# Editing a minibinder against 3-hydroxyanthranilate 3,4-dioxygenase

The starting design is a 64-residue, three-helix minibinder whose second helix lies along its target, 3-hydroxyanthranilate 3,4-dioxygenase. All structures and outcomes here come from computational prediction and have not been tested by experiment.

Target sequence: MELLVNVRKWIEENKAAFLPPVCNKLMHCQKLNVMFVGGPNQRKDYHIEEGEELFYQVEGDMCLKIIENGNHRDIHIREGEMFLLPARIPHSPQRYANTVGLVIERKRLNTETDGLRYYVGESTNVLFERWFHCEDLGTQLIPIIQEFFSSTQYHTGKPNPDDLLKDTPFPLNATGVMDPFSFQIWLNDHRGEINQKKSLTMFGDNFETEAVVYGQGVSEGSKKNTDIWIWQLEGTSVVIMDGKILSLAADDSLLIPALSRYHWKRAEGCIALYVTQDPIRKRPYA

Starting binder sequence: KFSPEEKQELFQLFIYLLRKFMRGGGSFSDIDDYEPSNAQLNFLYALENDDKELIEMFMEFVRR

Structure prediction before any mutation:
């Protein structure tokens, strides 16, 4: 798997993968999944996971349907907008033809559980649910969805109380969910601070996800027990990793694997996004 | 609108055609071998929605 990838070139070279039948492709899938997703793909199932998901729409819009504090809410993520979904929020992505979005999420811990739910009509009452440890979502969802198609619940639209859990394996997240925002506007609003402080964290300490925009400067790191994904947005930088010198120009991206040592020198005019999802930062279930 | 039995039959047919297409060296060269499960899953979503146009698009692809 290639660690240094030009994002625009990669999307263009893989454009067929963003159409039916496949509709998505993983750029990286070690500990941090860096995936680009197209469409059309609309679904009625809701997914629940203990990790967070970072969304960015490269081309066209999407709608992420969620259950926020027991209420349906549609999160419209427009082209050029970024959105961070908190852990344990039920969500159902709606994707349209001729669109491409970035999704970043981490590999599950062995102790973590995913859920798949269908709801009764437009209500928030559970029609059908299955809970499982997720190793490979694509292969694991297929038999669950087939089971639902064959179920009495699907045919009648009515739940079977004996088939529902009394309690969820973990509490669903009750925190409010942010609105999507324009990444370019965010960058323009914060350029001065980024240049002055060398970096700026986008979402603060309330999230497991660490998304940081770096400007000119030097950084180094070692032995982080998760992957890092760097996206060079403007200007240039150089990463020295495992004895290799890796030059990043505009729109290049680099995956730095877990436990790597690296030295990162960013030239004047550099703007780069740095993303990691280290499970050590997992938010407590309050 | 498809019955549950028809959806199961269409899904099995799609899986068969997809496997045959991949063995024949079809145009999946730009798609990671890991991705066949995504194609199967997306076809299930098209079936769930009774989206005849999208179902036909999937079938045309794998019949090449």
């Amino acid at each position: 798997m290639e660690l240094l990838v030009n994002v625009r070139k990669w999307i263009e070279e893989n454009k067929a993968a963003f159409l039916p039948p496949v509709c998505n492709k993983l750029m990286h899938c070690q500990k941090l999944n860096v995936m680009f997703v197209g469409g059309p793909n609309q679904r009625k199932d809701y997914h629940i996971e203990e990790g967070e998901e970072l969304f960015y729409q490269v081309e066209g819009d999407m709608c992420l349907k969620i259950i926020e504090n027991g209420n349906h809410r549609d999160i419209h993520i427009r082209e050029g907008e970024m959105f961070l979904l908190p852990a344990r929020i039920p969500h159902s992505p709606q994707r349209y033809a001729n669109t491409v979005g970035l999704v970043i999420e981490r590999k599950r811990l062995n102790t973590e559980t995913d859920g798949l739910r269908y709801y009764v009509g437009e209500s928030t009452n559970v029609l059908f649910e299955r809970w499982f440890h997720c190793e490979d979502l694509g292969t694991q969802l297929i038999p669950i969805i087939q089971e639902f198609f064959s179920s009495t619940q699907y045919h009648t639209g009515k739940p079977n109380p004996d088939d529902l859990l009394k309690d969820t394996p973990f509490p669903l997240n009750a925190t409010g969910v942010m609105d999507p925002f324009s990444f370019q506007i965010w960058l323009n609003d914060h350029r001065g601070e980024i240049n002055q402080k060398k970096s700026l964290t986008m979402f603060g300490d309330n999230f497991e996800t660490e998304a940081v925009v770096y400007g000119q400067g030097v950084s180094e790191g070692s032995k982080k027990n998760t992957d890092i994904w760097i996206w060079q947005l403007e200007g240039t930088s150089v990463v020295i990793m495992d004895g290799k010198i890796l030059s990043l120009a505009a729109d290049d991206s680099l995956l730095i694997p877990a436990l790597s040592r690296y030295h990162w020198k960013r030239a004047e005019g550099c703007i780069a996004l740095y993303v990691t999802q280290d499970p050590i930062r997992k938010r407590p279930y309050a | 609108k498809f019955s549950p039995e028809e959806k199961q039959e269409l899904f099995q047919l799609f899986i068969y055609l997809l496997r045959k297409f991949m063995r024949g060296g079809g145009s999946f060269s730009d798609i990671d071998d890991y991705e066949p499960s995504n194609a199967q899953l997306n076809f299930l979503y098209a079936l769930e929605n009774d989206d005849k146009e999208l179902i036909e698009m999937f079938m045309e692809f794998v019949r090449r």

Binder helix 2 runs between two target loops, P20 to C23 and P40 to D45, and a helical face bearing L141, I142, I145 and F149. Helix 1 reaches the target's Q146 and Y154, while helix 3 covers its P20 and P21. Each candidate is made from the best design so far, called the parent, and compared with it.

## E48->L

Is E48->L, in helix 2, a neutral edit as far as predicted binding goes?

Result: No, it is highly detrimental. The parent's E48 lies against target K44, Y118 and F149 and hydrogen-bonds to Y118, despite the like charge of target D45 nearby. With leucine, the binder has no reliable placement. Losing the polar tip may be the cause.

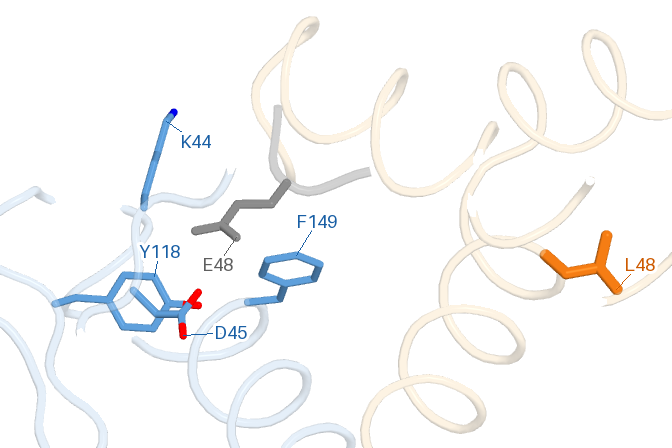
E48->L is overlaid on the parent's pose, with the old side chain gray, the new one orange, and target K44, D45, Y118 and F149 blue. Only one of the repeated predictions is pictured each time, with dashes for its possible hydrogen bonds; the discussion ignores those that don't recur across predictions.

## L41->E

Is the L41->E candidate predicted to bind worse than the parent?

Result: Yes, it is worse. L41, in helix 2, rests on target L141 and I142, and the glutamate version cannot be placed with confidence. Burying a charge against these hydrophobic side chains is probably costly.

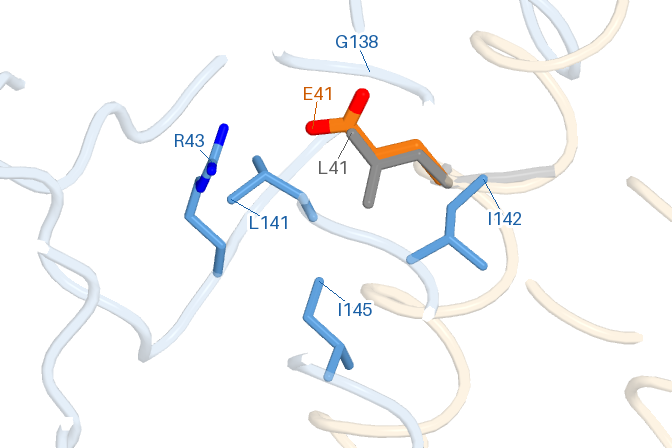
L41->E is shown with target R43, G138, L141, I142 and I145.

## F11->Y and F14->M

With F11->Y and F14->M in helix 1, is the candidate a stronger or weaker predicted binder than the parent?

Result: A far weaker one. In the parent, F11 meets target Q146 and F14 only grazes target P21. Adding a hydroxyl to one ring and replacing the other with a flexible chain leaves the binding pose uncertain. Either edit could be responsible.

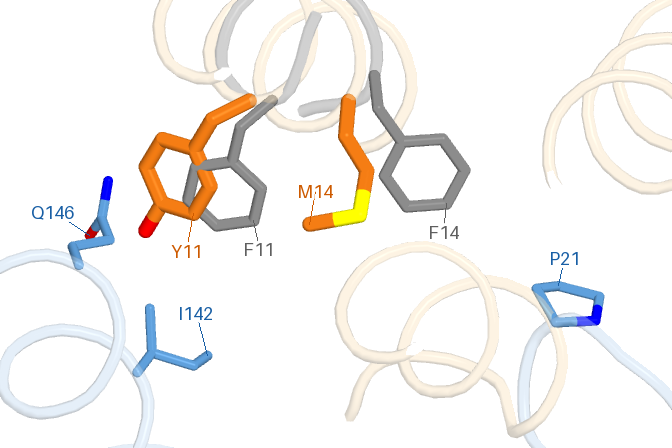
F11->Y and F14->M are overlaid on the parent's pose beside target P21, I142 and Q146.

## L41->F and L54->D

Are L41->F and L54->D together neutral for modelled binding?

Result: No, they are very harmful. Binder L41 contacts target L141 and I142, while L54, in helix 3, covers target P20 and P40. No dependable pose emerges after the edits. The larger ring may crowd its site, or aspartate may suit the nonpolar prolines poorly.

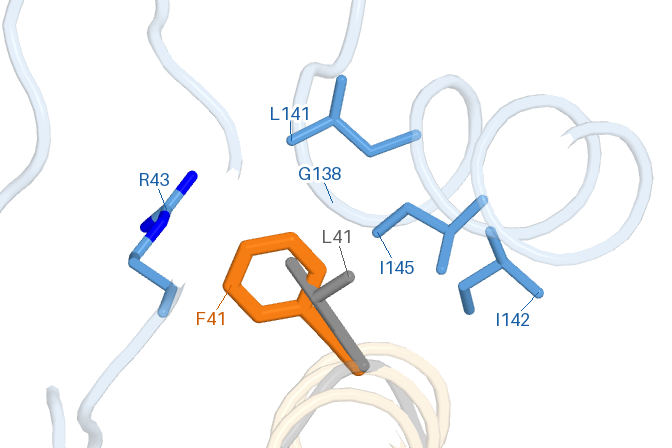
L41->F is shown among target R43, G138, L141, I142 and I145.

## L44->Y and F58->L

Do L44->Y and F58->L make predicted binding worse than the parent's?

Result: Yes, they do. In helix 2, L44 touches target I142, I145 and Q146. Tyrosine keeps I145, reaches F149 and hydrogen-bonds to Y118. In helix 3, shrinking F58 keeps target P21 but gives up P20. Among other shifts, binder K7 loses its hydrogen bond to target Y154. The losses seem to outweigh the gains, though neither edit can be blamed alone.

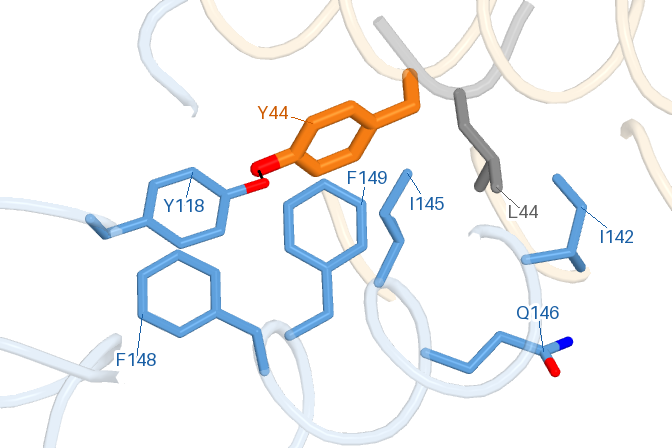
L44->Y is shown with target Y118, I142, I145, Q146, F148 and F149.

## S37->Q

Which better describes the S37->Q candidate: a stronger predicted binder than the parent, or a weaker one?

Result: A stronger one, and it becomes the parent. Early in helix 2, serine and glutamine both touch target T139, and binder Y34 loses contact with target D136. These contacts do not explain the gain, though glutamine's greater tendency to form helices might.

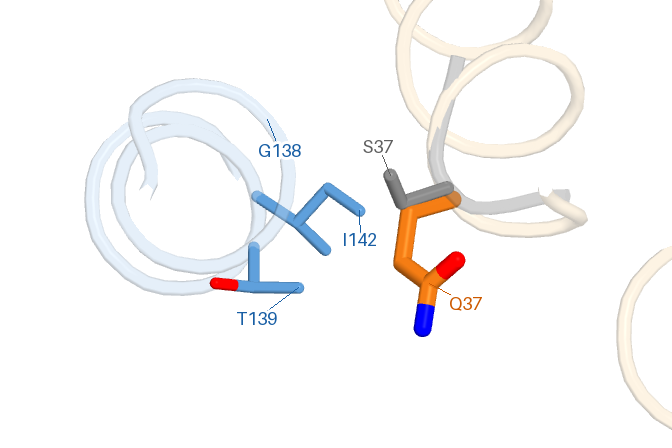
S37->Q is shown beside target G138, T139 and I142.

## N49->M

Does N49->M leave predicted binding unchanged?

Result: No, it makes it much worse. N49, late in helix 2, hydrogen-bonds to the backbone of target Q42. Methionine cannot donate such a bond, but this candidate has no trustworthy pose, so the cause is unclear.

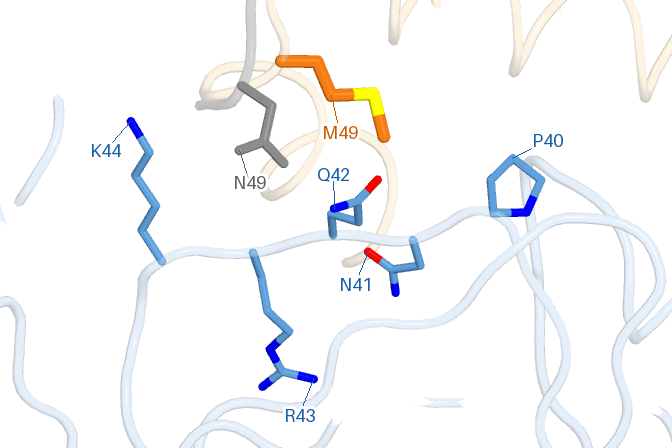
N49->M is shown along the target loop from P40 to K44.

## S29->G and L47->G

Is the candidate with S29->G and L47->G expected to bind worse than the parent?

Result: Yes, far worse. S29, in a binder loop, makes no lasting target contact, and L47 only brushes target F149, yet the edited binder finds no convincing placement. Glycine may loosen the loop or destabilize helix 2.

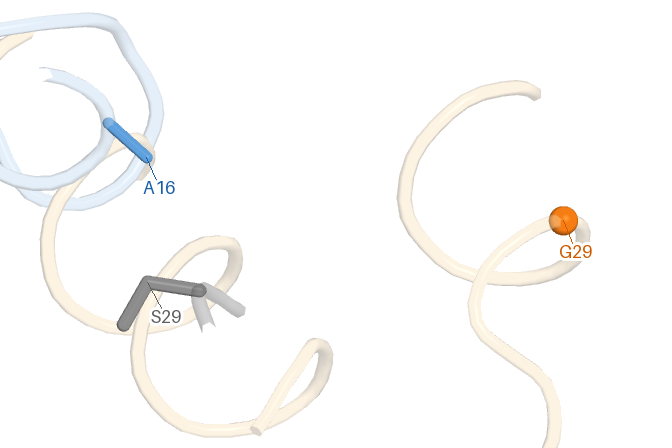
S29->G is overlaid on the parent's pose near target A16.

## N42->R

Does N42->R give a stronger or a weaker modelled binder?

Result: A weaker one. From the middle of helix 2, N42 hydrogen-bonds to target N41 and the backbone of target P21 and V22. Arginine still touches target C23 and N41 but makes none of those bonds, and binder E48 loses its hold on target Y118. The short amide appears to fit a geometry that arginine cannot.

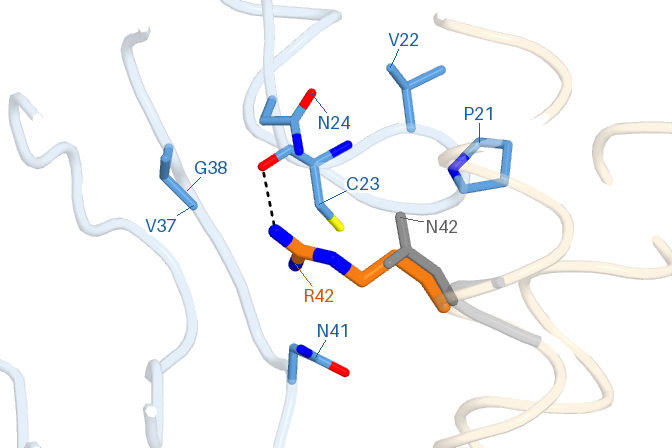
N42->R is shown with target P21, V22, C23, N24 and N41.

## N49->M and M57->Q

Is pairing N49->M with M57->Q neutral for predicted binding?

Result: No, it is beneficial, and both edits are carried forward. M49 trades the backbone hydrogen bond for packing along target Q42, R43 and K44. Q57, in helix 3, touches target P20 as methionine does, and binder Q40 loses target I142.

Because N49->M alone fares badly on this same parent, M57->Q makes the difference when M49 is present. Its contacts do not reveal why.

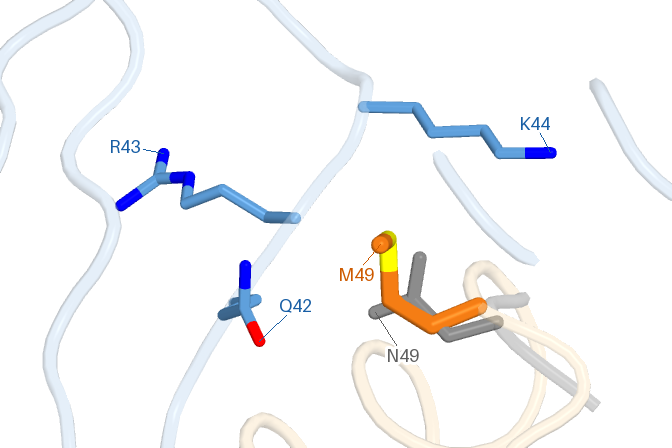
N49->M is shown against target Q42, R43 and K44.

## M49->S

Is the M49->S candidate computed to bind worse than the parent?

Result: Yes, it is worse. Methionine spans target Q42, R43 and K44, whereas serine hardly reaches Q42. Binder Y45 gains contact with target N41 and a hydrogen bond to target D45, apparently too little to replace the lost packing.

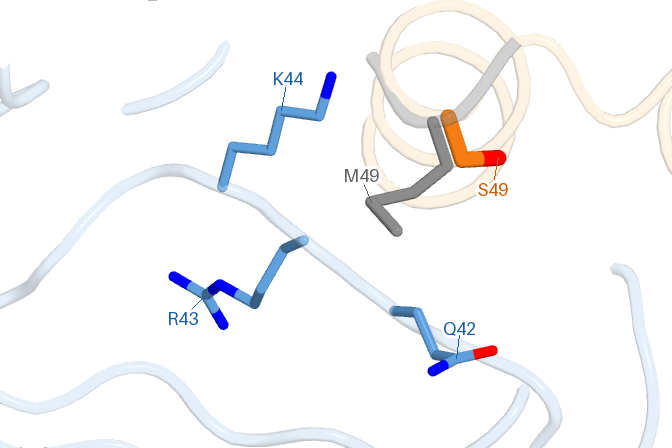
M49->S is shown beside target Q42, R43 and K44.

## P4->G

Is the P4->G candidate expected to bind more strongly or more weakly than the parent?

Result: More strongly, so it becomes the parent. At the start of helix 1, proline rests on target Y154 and H155, while glycine only skims F149 and Y154. Its neighbors gain, however: binder F2 forms a backbone hydrogen bond to target Y154, K7 settles against that tyrosine, and Q8 hydrogen-bonds to target Q146. Removing the rigid proline may let this end seat better.

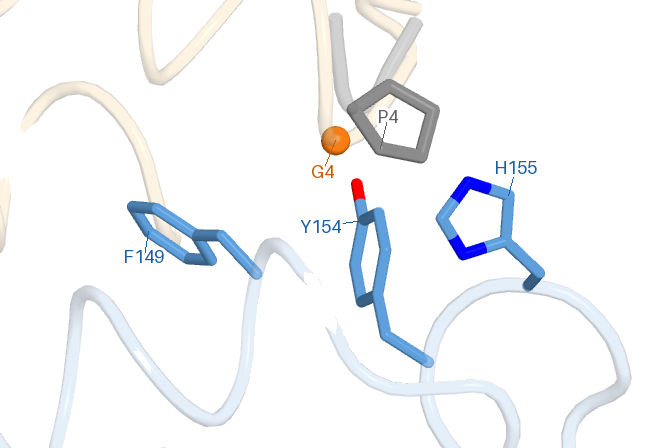
P4->G is shown with target F149, Y154 and H155.

## Y34->R and Y45->W

Are Y34->R and Y45->W, both in helix 2, neutral as far as predicted binding goes?

Result: Yes, roughly neutral, and the parent stays. R34 reaches target L26, where Y34 has no stable contact. Y45 hydrogen-bonds to target R43 and lies on R43 and I145. Tryptophan instead lies on target N41 and R43 and bonds to D45. The exchanges may simply balance.

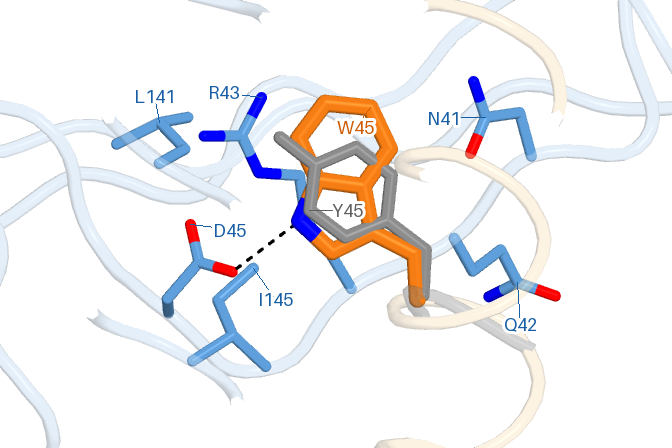
Y45->W is shown with target N41, Q42, R43, D45, L141 and I145.

## N38->Q

Is the N38->Q candidate a worse predicted binder than the parent?

Result: No, it is about equivalent, and the edit is not kept. The longer amide in helix 2 exchanges a hydrogen bond to target N24 for packing against V22 and N24. Binder Y34 picks up a bond to N24, which may compensate.

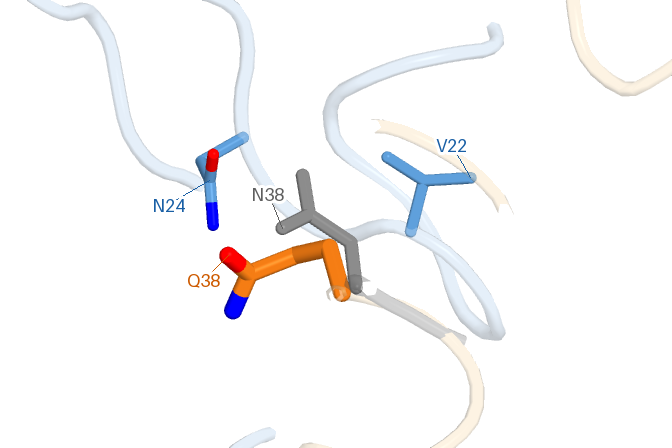
N38->Q is shown beside target V22 and N24.

## Q8->L and L47->A

Do Q8->L and L47->A strengthen or weaken modelled binding?

Result: They weaken it greatly. Q8 hydrogen-bonds to target Q146 and S150, while leucine offers only packing against Q146 and F149. Alanine loses L47's contact with target F149, and binder E48 loses its bond to the backbone of target D45. Lost polar bonds and lost packing could both contribute.

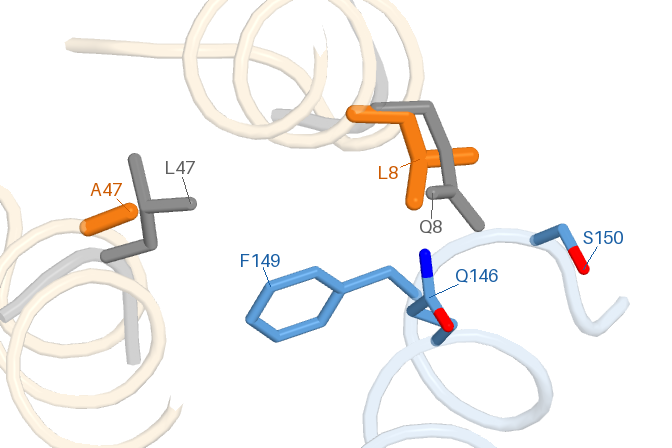
Q8->L and L47->A are shown with target Q146, F149 and S150.

## A39->M

Is A39->M, in helix 2, a neutral edit for computed binding?

Result: Yes, about neutral, so the parent is retained. Alanine touches target P21. Methionine adds V22, and binder N38 gains a hydrogen bond to that valine's backbone. There seems to be room here, but little reward for filling it.

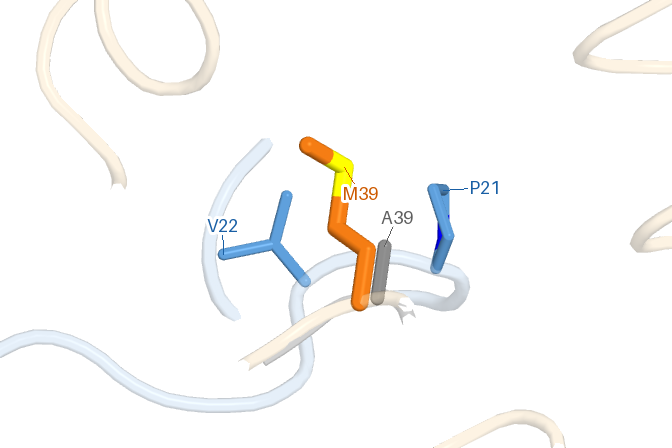
A39->M is shown against target P21 and V22.

## The final design

The best design carries P4->G, S37->Q, N49->M and M57->Q, and is predicted to bind far better than the start.

Final binder sequence: KFSGEEKQELFQLFIYLLRKFMRGGGSFSDIDDYEPQNAQLNFLYALEMDDKELIEQFMEFVRR

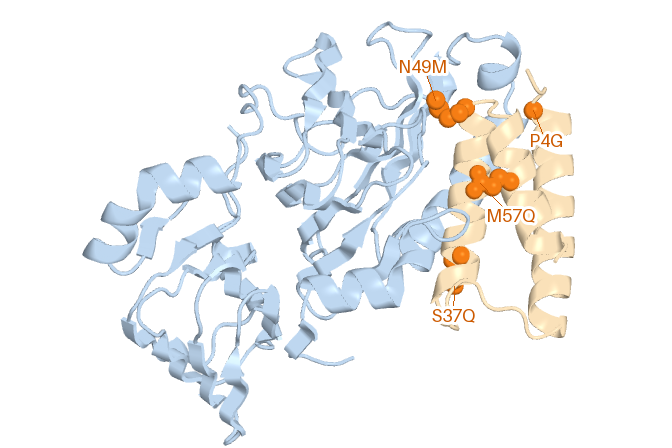
The final complex shows the target in pale blue and the binder in pale orange, with side chains that differ from the start as orange spheres.

## What this target wants from a binder

The predictions favor a central helix that combines hydrophobic packing with well-placed polar groups. Binder leucines 41, 44 and 47 cover target L141, I142, I145 and F149. A short amide at binder position 42 bonds to the backbone of target P21 and V22, an aromatic ring at 45 lies on target R43, and glutamate at 48 bonds to target Y118. Glutamine is favored over serine at 37, and methionine at 49 is favored only alongside Q57.

On the flanks, the favored design covers target P20 and P21 with nonpolar F28, L54, F58 and F61. With glycine at binder position 4, F2, K7, Q8 and F11 engage the target helix around Q146 and Y154.

The predictions argue against a charge at binder position 41, arginine at 42, leucine at 48 and serine at 49. Paired edits also suggest caution about shrinking L47 or F58, charging L54, removing Q8's amide, or altering F11 and F14. Larger side chains at 38 and 39 are tolerated but bring no clear predicted gain.